Scientist: The target, a bacterial cupin type-2 domain-containing protein, mixes greasy side chains with charged ones along its strands and loops. How does an antibody Fv cover the first kind without stranding the second away from water?

The target sequence is: MGFWNLSTLKLENFRPGIMSKAEFGENLIMVCMEIDANHEDTGHKHAFDQCGIVLEGQIEMFIGGNSRLLNPNETYFIPSGEQHGWKTANTSVKLLDISLKQPQK

The starting Fv is: VH: QVQLVQSGAEVKKPGSSVKVSCKASGGTFSDSSFSWVRQAPGQGLEYLGYIFVKRGITNYNEKFKGRVTITADKSTSTAYMELSSLRSEDTAVYYCARDSNPLTPFFSSEEVWGQGTMVTVSS VL: DVVMTQSPLSLPVTLGQPASISCRSSQSADASPGLMILNWFQQRPGQSPRRLIYKESDRDSGVPDRFSGSGSGTDFTLKISRVEAEDVGVYYCMQIFYFDITFGQGTKLEIK

A model of the two together, with the target as the first chain:
Amino acid sequence: MGFWNLSTLKLENFRPGIMSKAEFGENLIMVCMEIDANHEDTGHKHAFDQCGIVLEGQIEMFIGGNSRLLNPNETYFIPSGEQHGWKTANTSVKLLDISLKQPQK
Amino acid sequence: QVQLVQSGAEVKKPGSSVKVSCKASGGTFSDSSFSWVRQAPGQGLEYLGYIFVKRGITNYNEKFKGRVTITADKSTSTAYMELSSLRSEDTAVYYCARDSNPLTPFFSSEEVWGQGTMVTVSS
Amino acid sequence: DVVMTQSPLSLPVTLGQPASISCRSSQSADASPGLMILNWFQQRPGQSPRRLIYKESDRDSGVPDRFSGSGSGTDFTLKISRVEAEDVGVYYCMQIFYFDITFGQGTKLEIK
């Protein structure tokens, strides 16, 4: 449970076209997810930092006014409060995503 | 079939603490998450926190941070919620709820609730 | 900071008529993949809450098909196609958004 083998990790159906496995810690959420082709998030923001890495496939991401197509081994860092979104085109993507919990007082 | 039985009603003075128990029977206790939710008289539901039993990982509603402690005892299959520095506005029914997903709260198709524990805080 | 707002707060309904309860989130997340869930709960008088719908539209086991959930983005709806006497109670939406778990204020459903 503290160690994942990302090539053998069993993902579960979350929503149509999205498979995931999440581990909730006290301060972090770690998620491995696969997103089918032709899915998108047109944009949102939140009050915590988020980062990740593409493991397989491709995903186009925008963060603030900047957009980039991410390939395997490429990363993203979304600072707290930044508008961001993403889309998949003709391929699925597999990524590892980490969100920092807002500090508990 | 999983059942949750909570400890009995309590009357407490302001400034004291209360510890409510939630005993599980059936299912696998260590592969579960337990959440605590309260309801003041005539009011809505309010989330307090949860625990993933296997690793003892907790999450607390920031409103209650510093006053709430959630624990689990694998040997007795019992989850606990302790609320300290009690005030009259803490008067409520306290519920526990179990989810069979050991890593993700409220995600599974299996969810069971305890019967509730009335806690009254009065001078 | 997520705020869940339900409408209406009080819903008198004639037996056999449809009912609709709205829930709006202050957090405009259209798709944070795998990390946003909206659930619906029922609490009958004197009873513990019971989940009806999870992940916006999936019915829990044993929930009658007259209950349905829908919605996306910030706006979600619970519908009861034909209200029955046992449907009396308070209905709550609940959003999970990453670490934040938040209930709506509740909608009290009553028979006229």

Colleague: We can compare each variant with the baseline, the best design so far, numbering each chain sequentially rather than by an antibody scheme. All structures and binding outcomes here are computed, not measured.

Scientist: Heavy-chain Phe52, in CDR-H2, rests against target Phe24. Would Phe52Ile make the binder better?

Colleague: Probably, yes; predicted binding improves, and this becomes the baseline. Isoleucine only grazes Phe24, but heavy-chain Asn59 gains a hydrogen bond to target Lys101, and heavy-chain Thr104 meets target Ala22. The smaller side chain may let its neighbours settle closer.

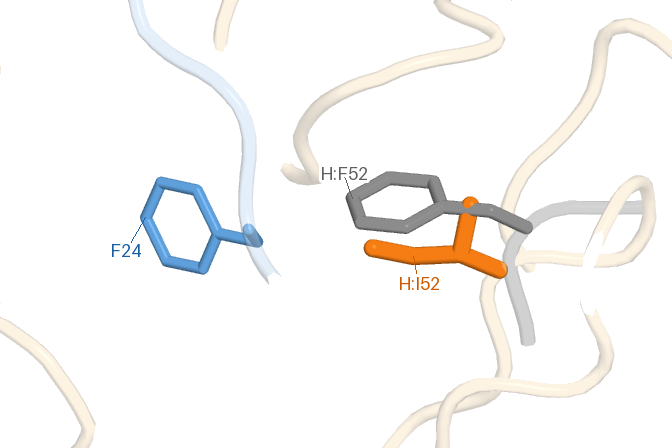
Heavy-chain Phe52Ile beside target Phe24, with the old side chain gray, the new one orange and the target blue. Here and below, any dashes link polar atoms that lie close in one sampled model; the text goes by what most predictions agree on, which may be fewer bonds.

Scientist: Heavy-chain Leu103, in CDR-H3, touches target Glu23 and pairs backbones with target Phe24. How does Leu103Thr change affinity?

Colleague: Predicted affinity is about the same, so leucine stays. Threonine keeps those contacts, though heavy-chain Phe107 leaves Phe24. The backbone hydrogen bond probably matters more than the side chain.

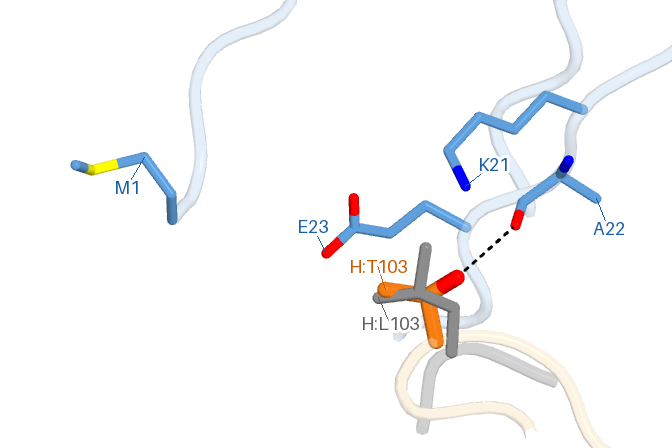
Heavy-chain Leu103Thr with target Met1, Lys21, Ala22 and Glu23.

Scientist: Light-chain Tyr98, in CDR-L3, lies against target Ile29, Phe48 and Ser99. With Tyr98Phe, would binding get stronger?

Colleague: Yes, it is predicted to, and the edit carries forward. The ring also reaches target Leu100 and Lys101, although light-chain Asp30 nears the like-charged target Asp41. Broader packing may help in this setting.

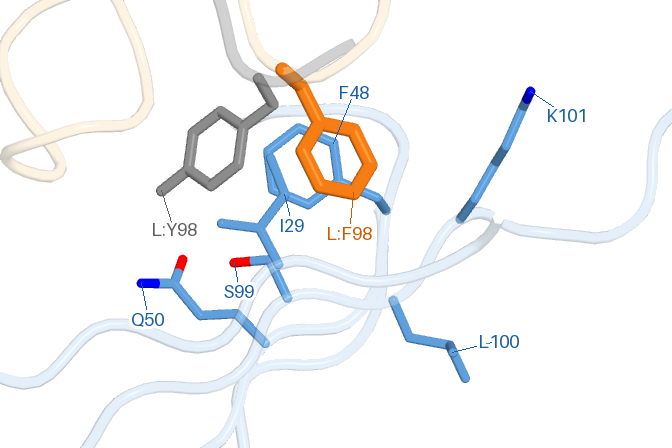
Light-chain Tyr98Phe with target Ile29, Phe48, Ser99, Leu100 and Lys101.

Scientist: Light-chain Met36, in CDR-L1, hydrogen-bonds through its backbone to target Arg15. How would you classify Met36Ser?

Colleague: As affinity-enhancing in the prediction, so it joins the baseline. The backbone bond persists, and light-chain Asp30 moves away from target Asp41. Less repulsion might outweigh the lost contacts with target Asn13 and His46.

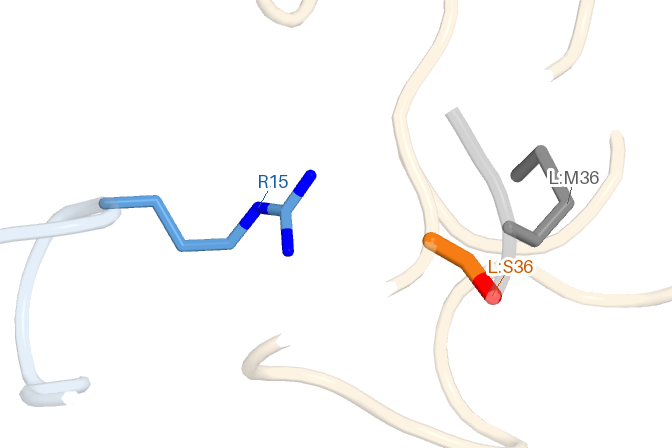
Light-chain Met36Ser beside target Arg15.

Scientist: Light-chain Asp30 now touches target Asp41, and its backbone bonds to target Trp86. Does Asp30Phe strengthen the hold?

Colleague: No, modelled binding gets far weaker. The ring merely brushes the target, and light-chain Pro33 loses contact with target Arg15 and Ile18. The added bulk seems to displace the loop.

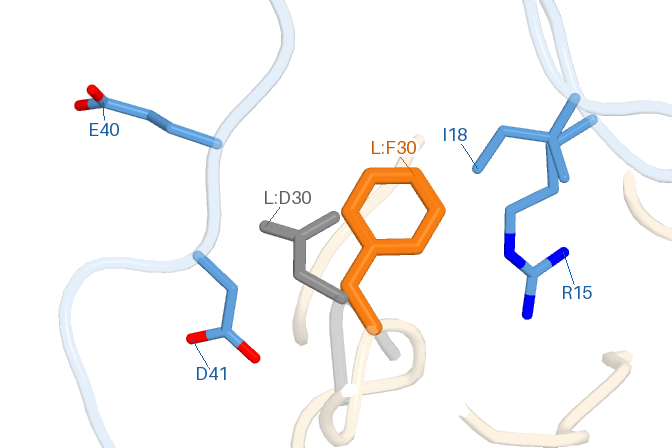
Light-chain Asp30Phe with target Arg15, Ile18, Glu40 and Asp41.

Scientist: Heavy-chain Thr104, in CDR-H3, sits on target Ala22 and Phe24. Would Thr104Val improve the binder?

Colleague: Probably not; the prediction is far worse. Valine keeps that packing, but hydrogen bonds to target Lys101 and Trp86 from heavy-chain Asn59 and light-chain Asp30 disappear while others form. The hydroxyl may help position the loops, though the local contacts don't show how.

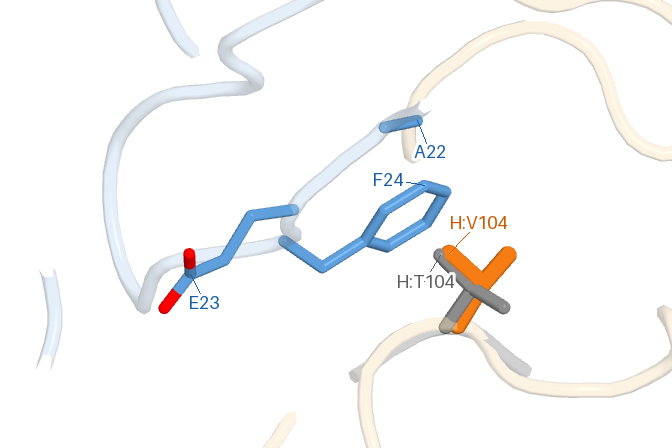
Heavy-chain Thr104Val with target Ala22, Glu23 and Phe24.

Scientist: Light-chain Glu56, in CDR-L2, forms a salt bridge with target Arg15. What does Glu56Met do to affinity?

Colleague: It is expected to leave it about unchanged, so glutamate stays. Methionine lies against Arg15 while light-chain Asp30 takes over the salt bridge, which plausibly compensates.

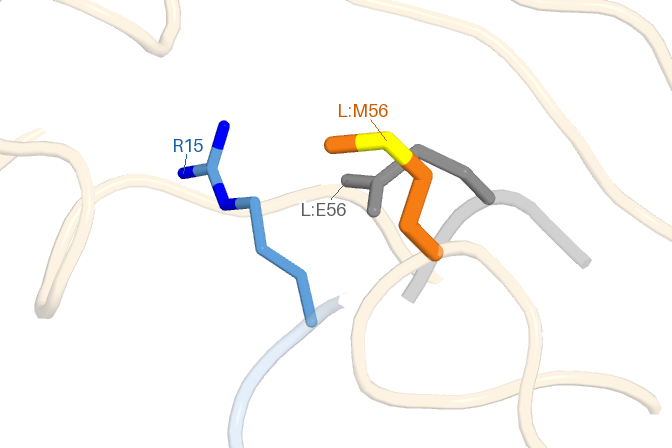
Light-chain Glu56Met beside target Arg15.

Scientist: Light-chain Leu35, in CDR-L1, contacts target Phe24 and Ile29. If the binder carried Leu35Trp, would it bind more strongly?

Colleague: No, predicted binding weakens instead. Tryptophan reaches target Phe14 and Ala22 but gives up Ile29, and light-chain Asp30 loses target Asp41 and Trp86. The large ring probably shifts the loop.

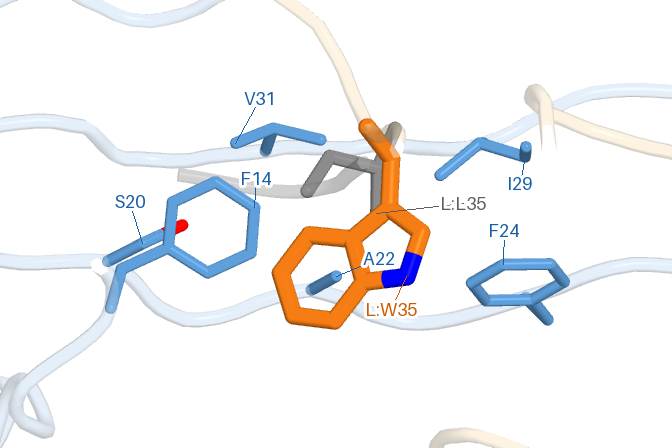
Light-chain Leu35Trp with target Phe14, Ala22, Phe24 and Ile29.

Scientist: Light-chain Phe99, in CDR-L3, nestles against target Asn27, Leu28, Ile29 and Lys101. Is Phe99His enhancing, reducing or neutral?

Colleague: Strongly affinity-reducing, as computed. No reliable bound arrangement emerges, so its contacts are unknown. A smaller, more polar ring may suit this greasy patch poorly.

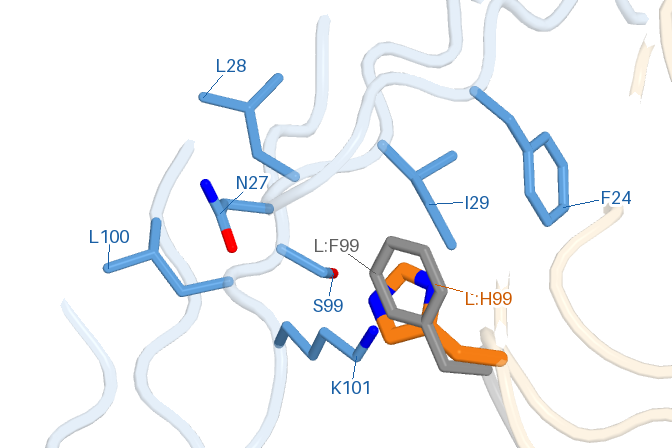
Light-chain Phe99His laid onto the earlier design's pose, with target Asn27, Leu28, Ile29 and Lys101.

Scientist: Light-chain Phe98 currently touches target Ile29, Phe48 and Ser99. Does Phe98Tyr tighten the hold?

Colleague: Yes, predicted binding strengthens, and tyrosine returns to the baseline. It touches the same residues, so the contacts don't explain the gain. The opposite edit is favored before light-chain Ser36 arrives, which suggests either context dependence or uncertainty in the predictions.

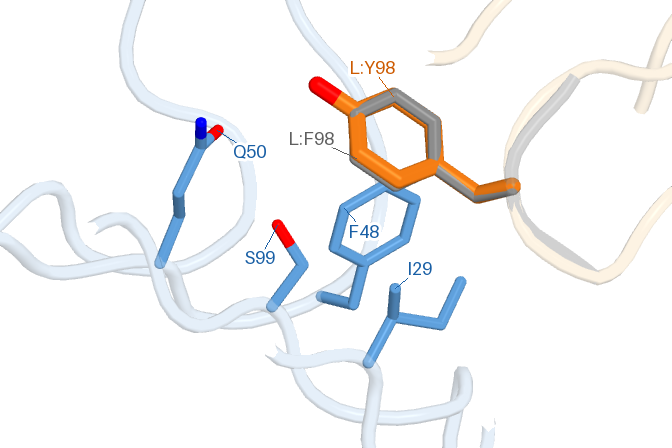
Light-chain Phe98Tyr with target Ile29, Phe48, Gln50 and Ser99.

Scientist: Light-chain Phe99 still contacts target Asn27, Leu28, Ile29 and Lys101. Would Phe99Leu make a better binder?

Colleague: Probably not; it is predicted to be much worse. Leucine gains target Phe24 but loses Asn27 and Leu28, and heavy-chain hydrogen bonds to target Glu26 and Lys101 vanish. Taken with histidine, this suggests the site needs both phenylalanine's size and its nonpolar face.

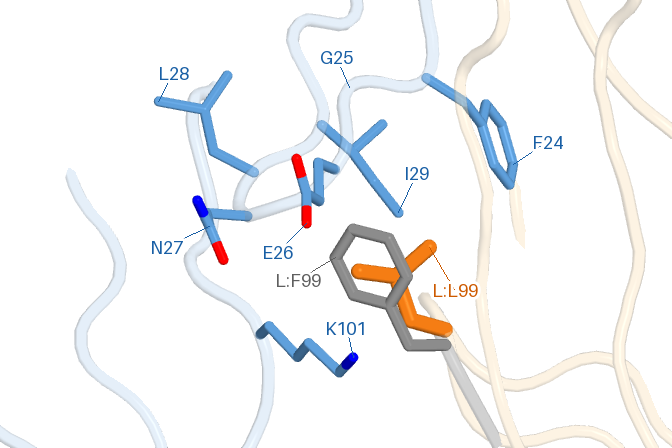
Light-chain Phe99Leu with target Phe24, Asn27, Leu28, Ile29 and Lys101.

Scientist: Heavy-chain Arg55, in CDR-H2, touches target Met1 and forms a salt bridge with target Glu23. How does Arg55Val affect affinity?

Colleague: It lowers predicted affinity sharply. Valine finds no lasting contact, and heavy-chain Leu103 loses its packing and its backbone bond to target Phe24. Arginine's reach and charge probably secure this edge of the interface.

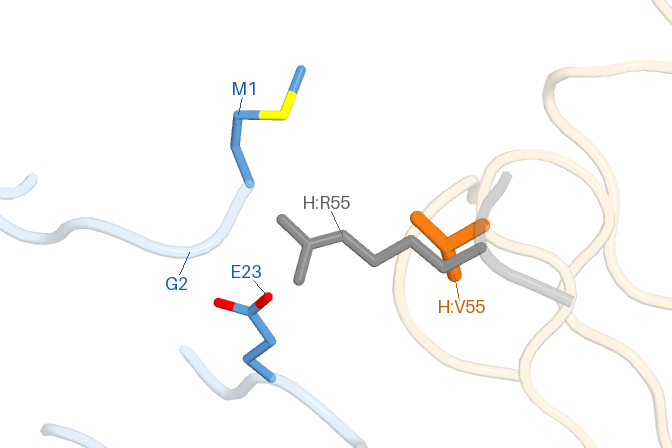
Heavy-chain Arg55Val with target Met1, Gly2 and Glu23.

Scientist: Light-chain Ser32, in CDR-L1, just skims target Arg15 and Met33. Would binding get stronger with Ser32Lys?

Colleague: No, it is expected to weaken greatly. Lysine gains a salt bridge with target Asp97 and a hydrogen bond to target Ser99, while light-chain Asp30 loses its bond to target Trp86. The new pairings may not repay the cost of crowding in a long side chain and stripping water from its charge.

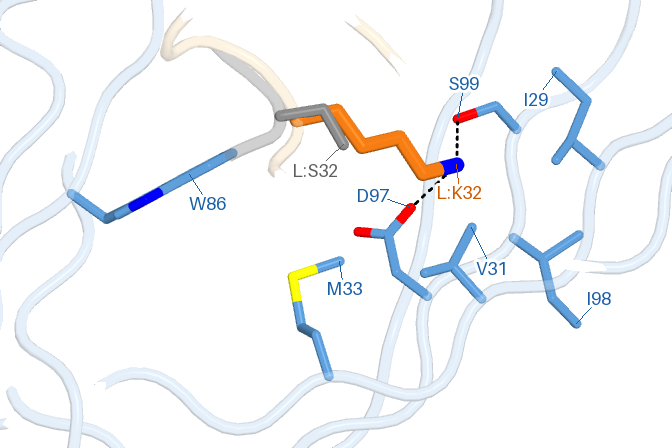
Light-chain Ser32Lys with target Met33, Trp86, Asp97 and Ser99.

Scientist: Light-chain Pro33 fits against target Ile18, Met33, Ile35 and Trp86, with a backbone bond to target Arg15. Which class does Pro33Gly fall into?

Colleague: Affinity-reducing, by a large predicted margin. Glycine makes only glancing contact with target Phe14, Ile18 and Met33. Proline likely both fills this hydrophobic pocket and stiffens the loop.

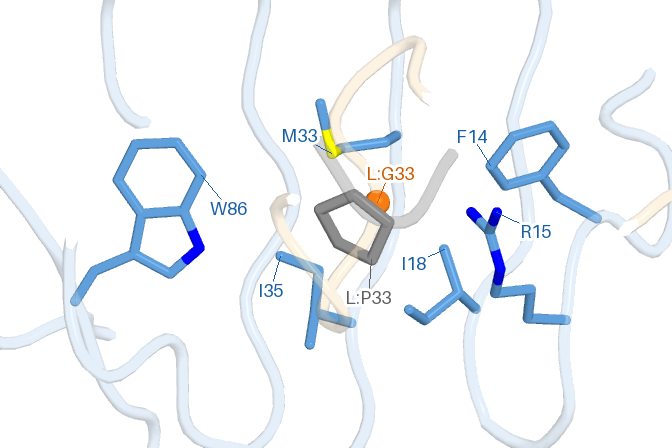
Light-chain Pro33Gly with target Arg15, Ile18, Met33, Ile35 and Trp86.

Scientist: Light-chain Tyr98 rests on target Ile29, Phe48 and Ser99. Does Tyr98Pro strengthen binding?

Colleague: No, computed binding is far weaker. Proline retains only Phe48, and light-chain Pro33 slips off target Ile18 and Ile35. Losing the aromatic ring and constraining the backbone could both contribute.

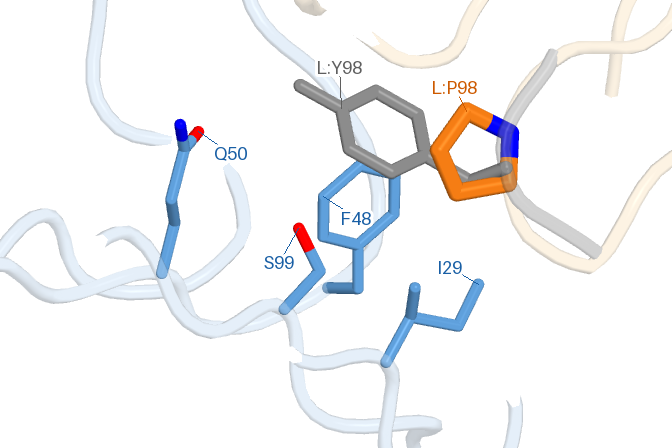
Light-chain Tyr98Pro with target Ile29, Phe48, Gln50 and Ser99.

Scientist: Heavy-chain Tyr50, in CDR-H2, hardly reaches target Phe24. Would Tyr50Asp be an improvement?

Colleague: Probably not; the prediction is much worse. Aspartate makes no stable target contact, and light-chain Asp30 loses its bond to target Trp86. The contacts explain little; tyrosine may support the neighbouring loops where a charge is poorly tolerated.

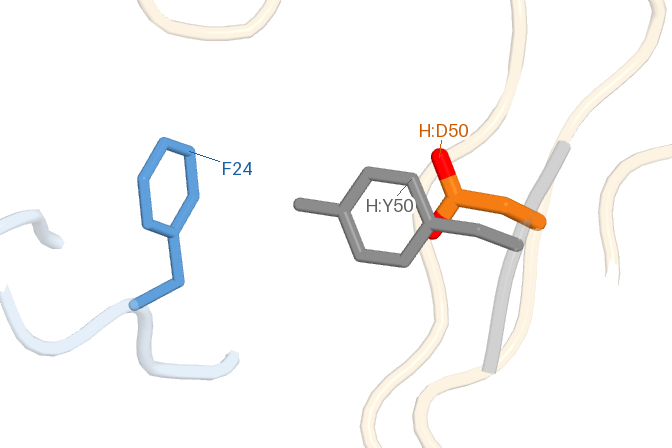
Heavy-chain Tyr50Asp beside target Phe24.

Scientist: Which design is best overall?

Colleague: The one carrying heavy-chain Phe52Ile and light-chain Met36Ser, with light-chain Tyr98 as at the start. It is predicted to bind far better than the starting Fv, with a confidently modelled interface.

Its sequence is: VH: QVQLVQSGAEVKKPGSSVKVSCKASGGTFSDSSFSWVRQAPGQGLEYLGYIIVKRGITNYNEKFKGRVTITADKSTSTAYMELSSLRSEDTAVYYCARDSNPLTPFFSSEEVWGQGTMVTVSS VL: DVVMTQSPLSLPVTLGQPASISCRSSQSADASPGLSILNWFQQRPGQSPRRLIYKESDRDSGVPDRFSGSGSGTDFTLKISRVEAEDVGVYYCMQIFYFDITFGQGTKLEIK

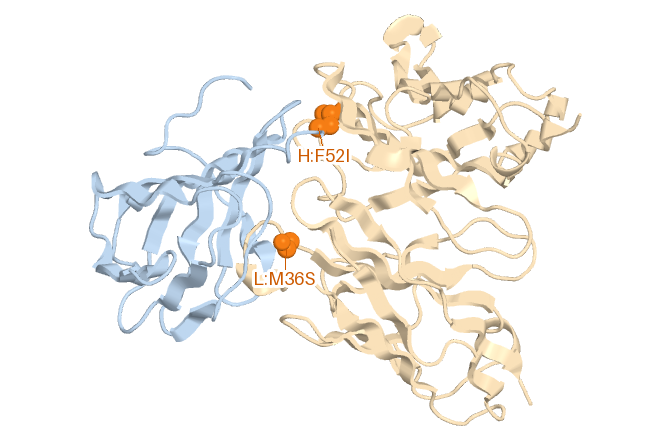
The whole final complex, with the target pale blue, the binder pale orange and side chains that differ from the start as orange spheres.

Scientist: So what does this target want from a binder?

Colleague: The predictions favor closely fitted nonpolar packing from the light chain: proline at 33, leucine at 35, an aromatic ring at 98 and phenylalanine at 99. On the heavy chain, they favor Arg55 pairing with target Glu23, a backbone bond from position 103 to target Phe24, and keeping Thr104 and Tyr50. Smaller residues suit heavy-chain 52 and light-chain 36, while heavy-chain 103 tolerates threonine and light-chain 56 methionine. They disfavor trimming the anchoring side chains, or putting large rings or a long charged side chain at light-chain 30, 32 and 35, even when that creates new contacts.